# Reshaping a nanobody against an MHC class I antigen

An aspartate on a short loop, flanked by a histidine and a tyrosine, marks a largely helical site on this target, a sequence annotated as an MHC class I antigen. None of the binders here has been made or tested, and all structures and outcomes are computed.

Target sequence: MYSGPLRISEGERFALDSYGNGAAYTFRDKTGKESVWMQDDDASAFRETYDALQTLLPSFGPDEILGILWNDHDYGAAASPDADA

Starting nanobody: DVQLVESGGGLVQPGGSLRLSCAASGFTFRTVGMGWFRQAPGKEREFIGAIIFDEDKTYYADSEQGRFTISRDNSKNTLYLQMNSLRPEDTAVYYCAKLSRSNGRVSDEGNYSYWGQGTLVTVSS

Modelled complex:
């Protein structure tokens, strides 16, 4: 169903892949070997917050922005272990 | 290490005003939404209002518009609730809370991941 993935953000710790032109995302903690899948309304809300943080924090790098989402917005609380872990 | 500590509660006469504070730590305050709730004795906890990080947009419960104002000072990591024209019905424990994900309804307490201990406001006739 979804096209992709397209890696749209990546740092040393975190990575973000887009599917279906933003219909879904995989948000990954590469160090912790876990990720969260978001689709439909969850994907849209996630992307709005991601874009707003980049606007608010234009000098922050990928790990800083994605870290705020993972830790402060609690996206990491819903993560599942990666299959290869 | 998220901590939220409310203060400013106390006894106030009907018609009076009170400002509550919520000192926050353990997260990047300016990038997170925050809310105020209250719980009167024998009642369910109810939503008062929220402020989201983007443009400091505020949302209020329909019943509370006009009397209560939410604000924050990002330099002090502090959330405020200004309450005016207080009535005995406003007697409750007031809680601040940290919004989990910004994609849920801000009035749904299930979307808040951390809560303060509460501060008691008593409005006596």
């Amino acid at each position: 169903m979804y096209s992709g993935p397209l890696r749209i953000s990546e740092g040393e710790r975190f990575a973000l892949d887009s599917y279906g032109n933003g219909a879904a995302y995989t948000f990954r903690d590469k160090t912790g070997k876990e990720s969260v899948w978001m689709q439909d309304d969850d994907a849209s809300a996630f992307r709005e917050t991601y874009d707003a943080l980049q606007t608010l924090l234009p000098s922050f790098g990928p790990d800083e922005i994605l870290g705020i989402l993972w830790n402060d917005h609690d996206y990491g609380a819903a993560a599942s272990p990666d299959a290869d872990a | 290490d998220v901590q939220l500590v409310e203060s400013g509660g106390g006894l106030v006469q009907p018609g009076g005003s009170l400002r509550l504070s919520c000192a926050a730590s353990g997260f990047t305050f300016r990038t997170v939404g925050m809310g105020w709730f209250r719980q009167a004795p024998g009642k369910e906890r109810e939503f008062i209002g929220a402020i989201i990080f983007d443009e400091d947009k505020t949302y209020y419960a329909d019943s509370e518009q006009g009397r209560f104002t939410i604000s924050r000072d990002n330099s002090k990591n502090t959330l405020y609730l200004q309450m005016n024209s207080l009535r005995p019905e406003d007697t409750a424990v007031y809680y601040c809370a940290k919004l989990s994900r910004s994609n849920g309804r801000v009035s749904d307490e299930g979307n808040y991941s951390y809560w303060g201990q509460g501060t008691l406001v008593t409005v006596s006739s």

Numbering is sequential along each chain and follows no antibody scheme. The aspartate, target D74, meets K98, S100 and S113 of the binder's CDR3 loop. CDR1 lies against target D72, while F53 of CDR2 covers a mostly nonpolar patch. Each round makes replacements in the template, the best binder so far.

## Round 1: R30G and R101G

Once R30G and R101G are in the sequence, predicted affinity is lower. In the template, R30 of CDR1 grazes target L56, L57 and F60, and R101 of CDR3 rests on target Y75. Glycines remove both side chains and may loosen the loops. The variant cannot be placed reliably and is dropped.

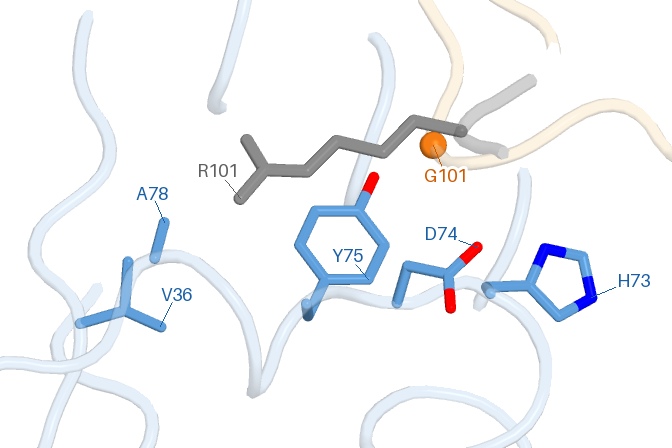
R101G overlaid on the template's pose, with the old side chain gray, the new residue orange, and target residues including D74 and Y75 blue. These views use one predicted model apiece and draw its polar contacts as dashes; the text counts only contacts that most of the models share.

## Round 2: S102A and G104Y

The S102A and G104Y pair seems to help predicted binding greatly. In CDR3, S102 only brushes target T49, whereas A102 settles against it, plausibly because a methyl group suits threonine's nonpolar side. Y104 finds no lasting partner, and binder T28 gains contact with target I68. Neither replacement is isolated, and both enter the template.

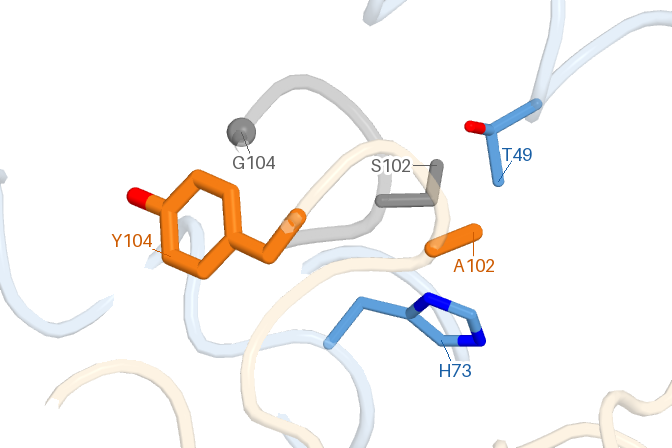
S102A and G104Y with target T49 and H73.

## Round 3: K98A and R101L

Of the template and the K98A, R101L variant, the better predicted binder is the template, by far. K98 forms a salt bridge with target D74 and a hydrogen bond to the backbone of D72. Alanine can make neither, and leucine changes the side chain facing target Y75. No dependable pose emerges.

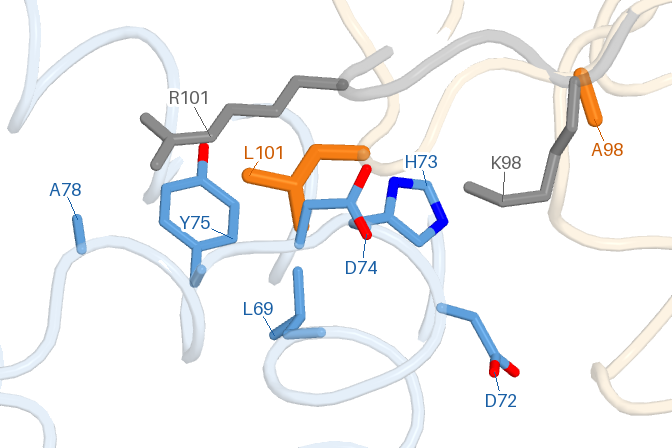
K98A and R101L overlaid on the template's pose, near target D72, D74 and Y75.

## Round 4: F27Y and R30K

When it comes to F27Y and R30K, modelled binding gets worse. In CDR1, F27 lies against target D72, which Y27 hardly reaches, and K30 loses arginine's light touch on target F60. Binder T28 also leaves target I68. New hydrogen bonds from binder N103 to target E48 and T49 apparently cannot compensate, so the template stands.

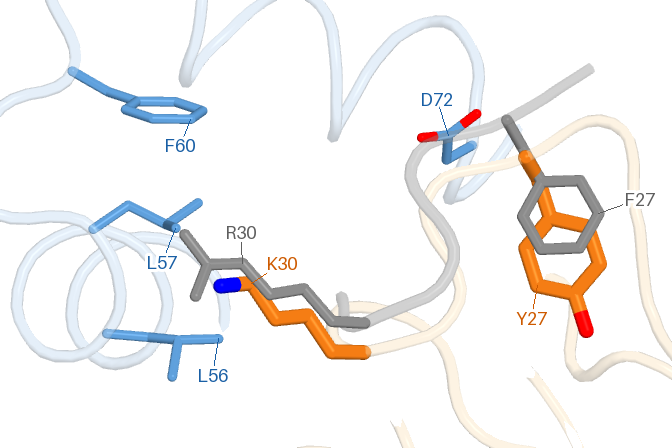
F27Y and R30K with target L56, L57, F60 and D72.

## Round 5: R101T and A102T

For R101T and A102T, the direction of predicted binding is steeply downward. The original residues touch target Y75 and T49, respectively. Threonine may be too short for the first contact and too broad for the second, but the variant's placement is too uncertain to tell.

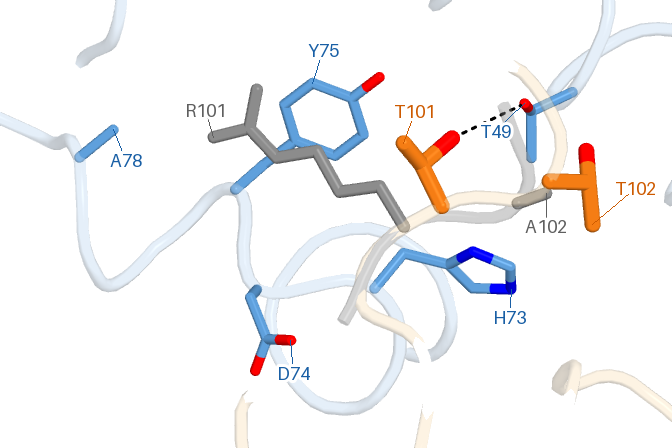
R101T and A102T with target T49, H73 and Y75.

## Round 6: K98Q and A102S

Once K98Q and A102S are in place, expected affinity is far lower, and no clear pose remains. Serine reverses the earlier replacement beside target T49. Glutamine can donate hydrogen bonds but cannot form lysine's salt bridge to target D74, which suggests, alongside round 3, that the charge matters.

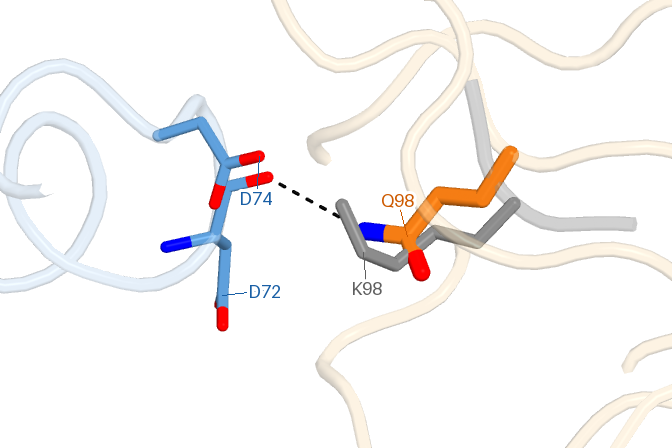
K98Q with target D72 and D74.

## Round 7: G26N and V32Q

The G26N and V32Q pair seems to hurt computed binding badly. In the template, G26 skims target D72 and V32 sits against it. Larger polar residues might crowd or reshape CDR1, though there is no trustworthy pose to confirm this.

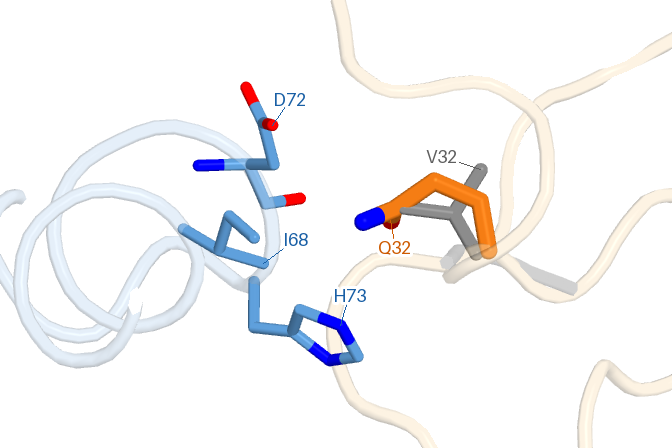
V32Q with target I68, D72 and H73.

## Round 8: F27K and R101T

Between the F27K, R101T variant and the template, the prediction strongly prefers the template. The ring against target D72 and the arginine against Y75 both disappear, leaving the binding geometry unresolved. Offering lysine to a nearby aspartate is evidently not enough in this combination.

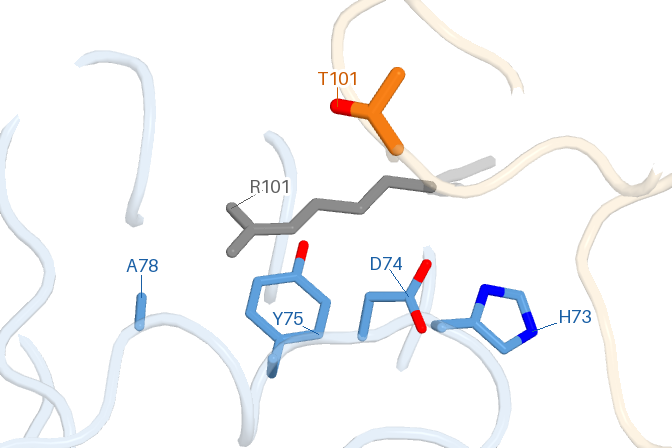
R101T overlaid on the template's pose, near target D74 and Y75.

## Round 9: R101W and S113R

With R101W and S113R, predicted binding gets much worse. W101 keeps the contact with target Y75, adds D42 and A78, and hydrogen-bonds to the backbones of H73 and D74. R113 touches target D74 but lacks serine's hydrogen bond to it.

Elsewhere, binder T28 and N103 leave target I68 and A45, while binder S100 and Y104 gain packing against D74 and A45. The losses may outweigh the gains, but the contacts do not readily explain so large a fall.

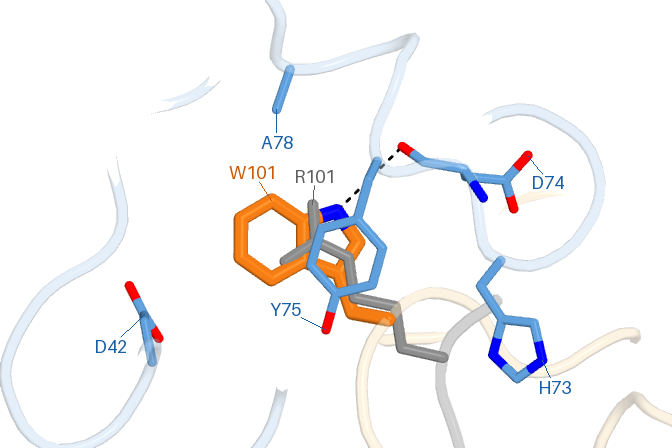
R101W with target D42, H73, D74, Y75 and A78.

## Round 10: T28L and K57R

For T28L and K57R, modelled binding moves downward. L28 keeps its backbone hydrogen bond to target D72 but loses threonine's side-chain bond to it and the contact with I68. Leucine's shape may fit poorly here. Binder position 57, in CDR2, has no stable target contact before or after.

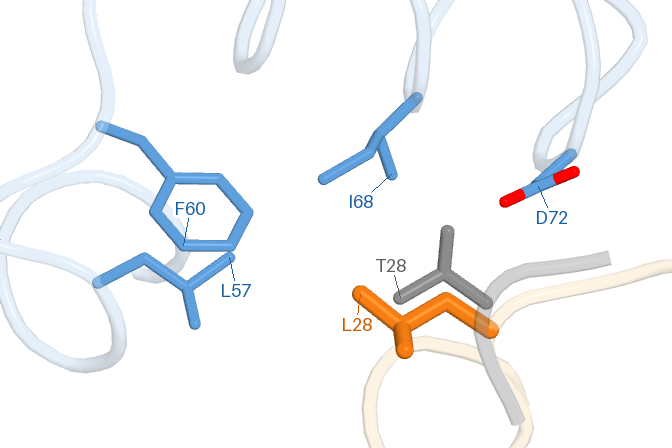
T28L with target F60, I68 and D72.

## Round 11: V32H and A102L

Once V32H and A102L are introduced, predicted affinity is much lower. Compact side chains against target D72 and T49 both give way to larger ones. Crowding is a reasonable guess, although the model settles on no convincing pose.

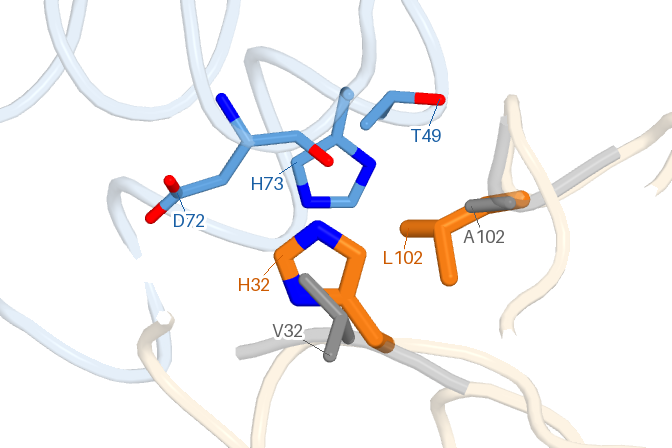
V32H and A102L with target T49, D72 and H73.

## Round 12: T28I and E55G

The T28I and E55G pair seems to help predicted binding. I28 gives up the side-chain hydrogen bond to target D72 but keeps the backbone one and, unlike leucine, stays against I68. Branching close to the backbone, shared by threonine and isoleucine, may preserve that fit.

Neither E55 nor G55 of CDR2 holds a target contact, though shedding negative charge could suit this acidic target. Both replacements join the template.

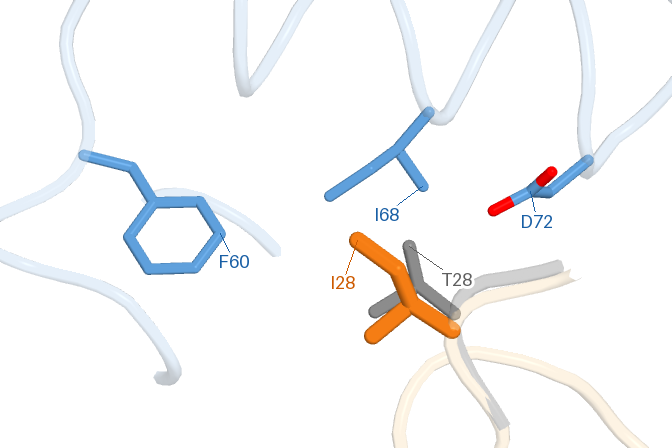
T28I with target F60, I68 and D72.

## Round 13: S100I and N103P

Of the template and the S100I, N103P variant, the template is expected to bind far better. I100 puts a nonpolar group against target D74 where serine supplies a hydrogen bond, probably a costly exchange beside a charge. P103 loses asparagine's contact with target A45, although binder R101 gains a bond to the D74 backbone.

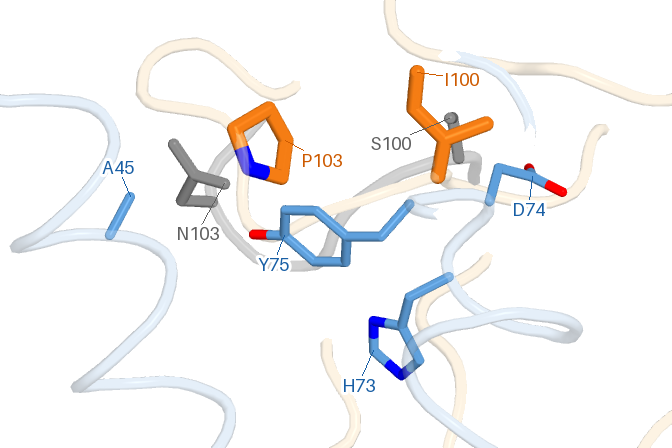
S100I and N103P with target A45 and D74.

## Round 14: F27Y and A102I

As for F27Y and A102I, computed binding gets much worse. Y27 maintains the contact with target D72, but I102 only grazes target T49 and H73, whereas alanine sits snugly on T49. The branched side chain may be too bulky to seat there.

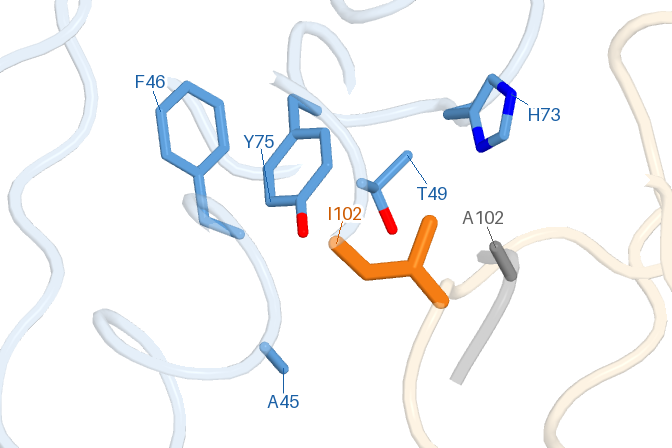
A102I with target A45, F46, T49 and H73.

## Round 15: F27I and R30K

For F27I and R30K, predicted binding shows essentially no movement. Isoleucine takes over phenylalanine's contact with target D72, suggesting that a ring is not required. K30 still skims target L56 and L57 but misses F60. The template is retained.

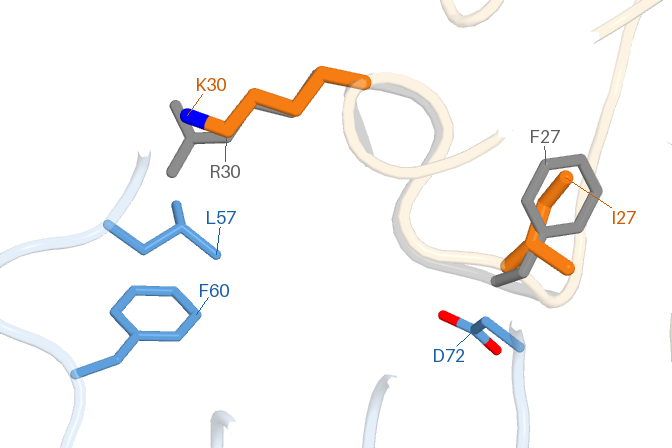
F27I and R30K with target L57, F60 and D72.

## Round 16: T31W and R101V

Once T31W and R101V are present, expected affinity is far lower, and the complex has no reliable geometry. T31 of CDR1 nestles against target L53 and I68, with its backbone bonded to H73. Tryptophan may overfill that space, while valine lacks arginine's reach toward target Y75.

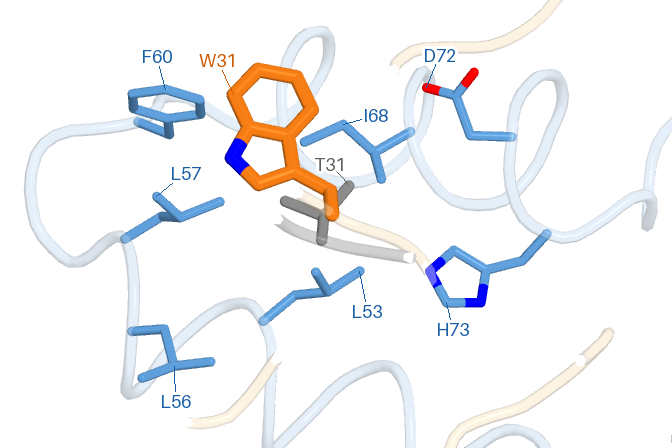
T31W with target L53, I68 and H73.

## Round 17: F27I and N103F

The F27I and N103F pair seems to strengthen modelled binding. I27 keeps the contact with target D72. Where N103 meets only target A45, F103 spreads across A45, E48 and T49, so its broad ring plausibly covers the helix better.

Binder D54 now touches target A52, and binder R101 and Y104 gain hydrogen bonds to the target's D74 backbone and D42, respectively. Binder F53 loses target L56. Both replacements enter the template, with their separate contributions unresolved.

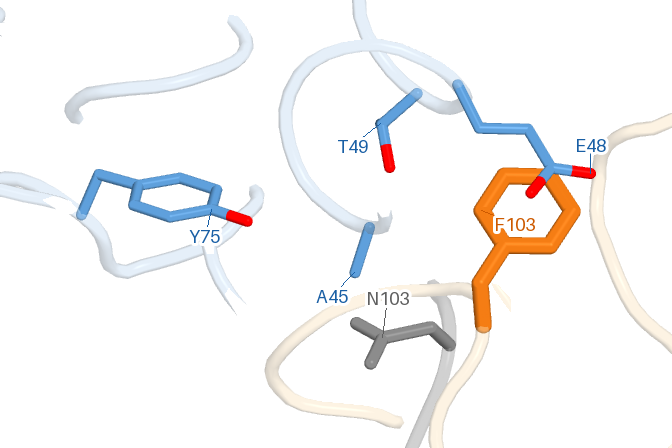
N103F with target A45, E48 and T49.

## Round 18: I27N and F53N

Of the I27N, F53N variant and the template, the far better predicted binder is the template. I27 rests on target D72, and F53 covers target T49, A52, L53 and H73. Small, polar asparagines probably cannot replace this packing, and no credible pose results.

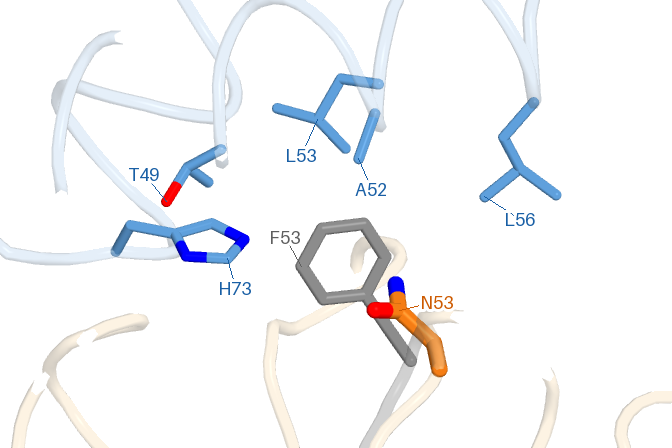
F53N overlaid on the template's pose, near target T49, A52, L53 and H73.

## What this target wants from a binder

The best design is the round 17 template, carrying F27I, T28I, E55G, S102A, N103F and G104Y. It is predicted to bind far better than the starting nanobody, with a confidently modelled interface.

Final sequence: DVQLVESGGGLVQPGGSLRLSCAASGIIFRTVGMGWFRQAPGKEREFIGAIIFDGDKTYYADSEQGRFTISRDNSKNTLYLQMNSLRPEDTAVYYCAKLSRAFYRVSDEGNYSYWGQGTLVTVSS

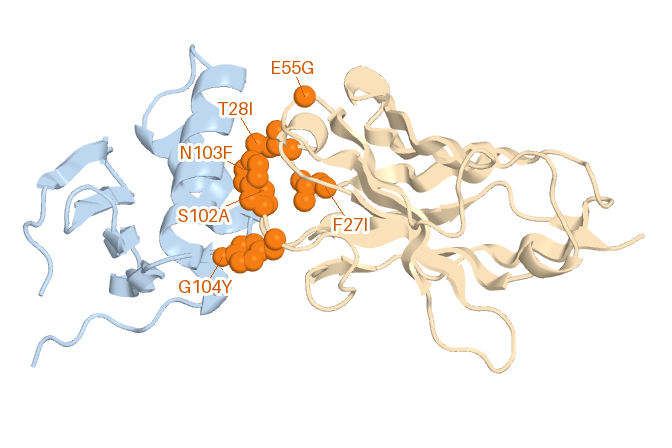
The final complex, with the target pale blue, the binder pale orange and side chains that differ from the start as orange spheres.

The predictions favor polar partners around target D74: a positive charge at binder K98, small hydrogen-bonding side chains at S100 and S113, and R101 reaching along target Y75. Around these, they favor nonpolar packing, with binder I27 on target D72, I28 on I68, and the rings of F53 and F103 along the helix bearing target T49. Binder Y104 adds a hydrogen bond to target D42, and compact side chains appear to suit binder positions 31, 32 and 102.

The predictions disfavor designs that replace K98 or R101, sacrifice hydrogen bonds to target D74, enlarge the compact positions, or make binder positions 27 and 53 polar. Because every round pairs two replacements, these preferences for individual positions remain inferences.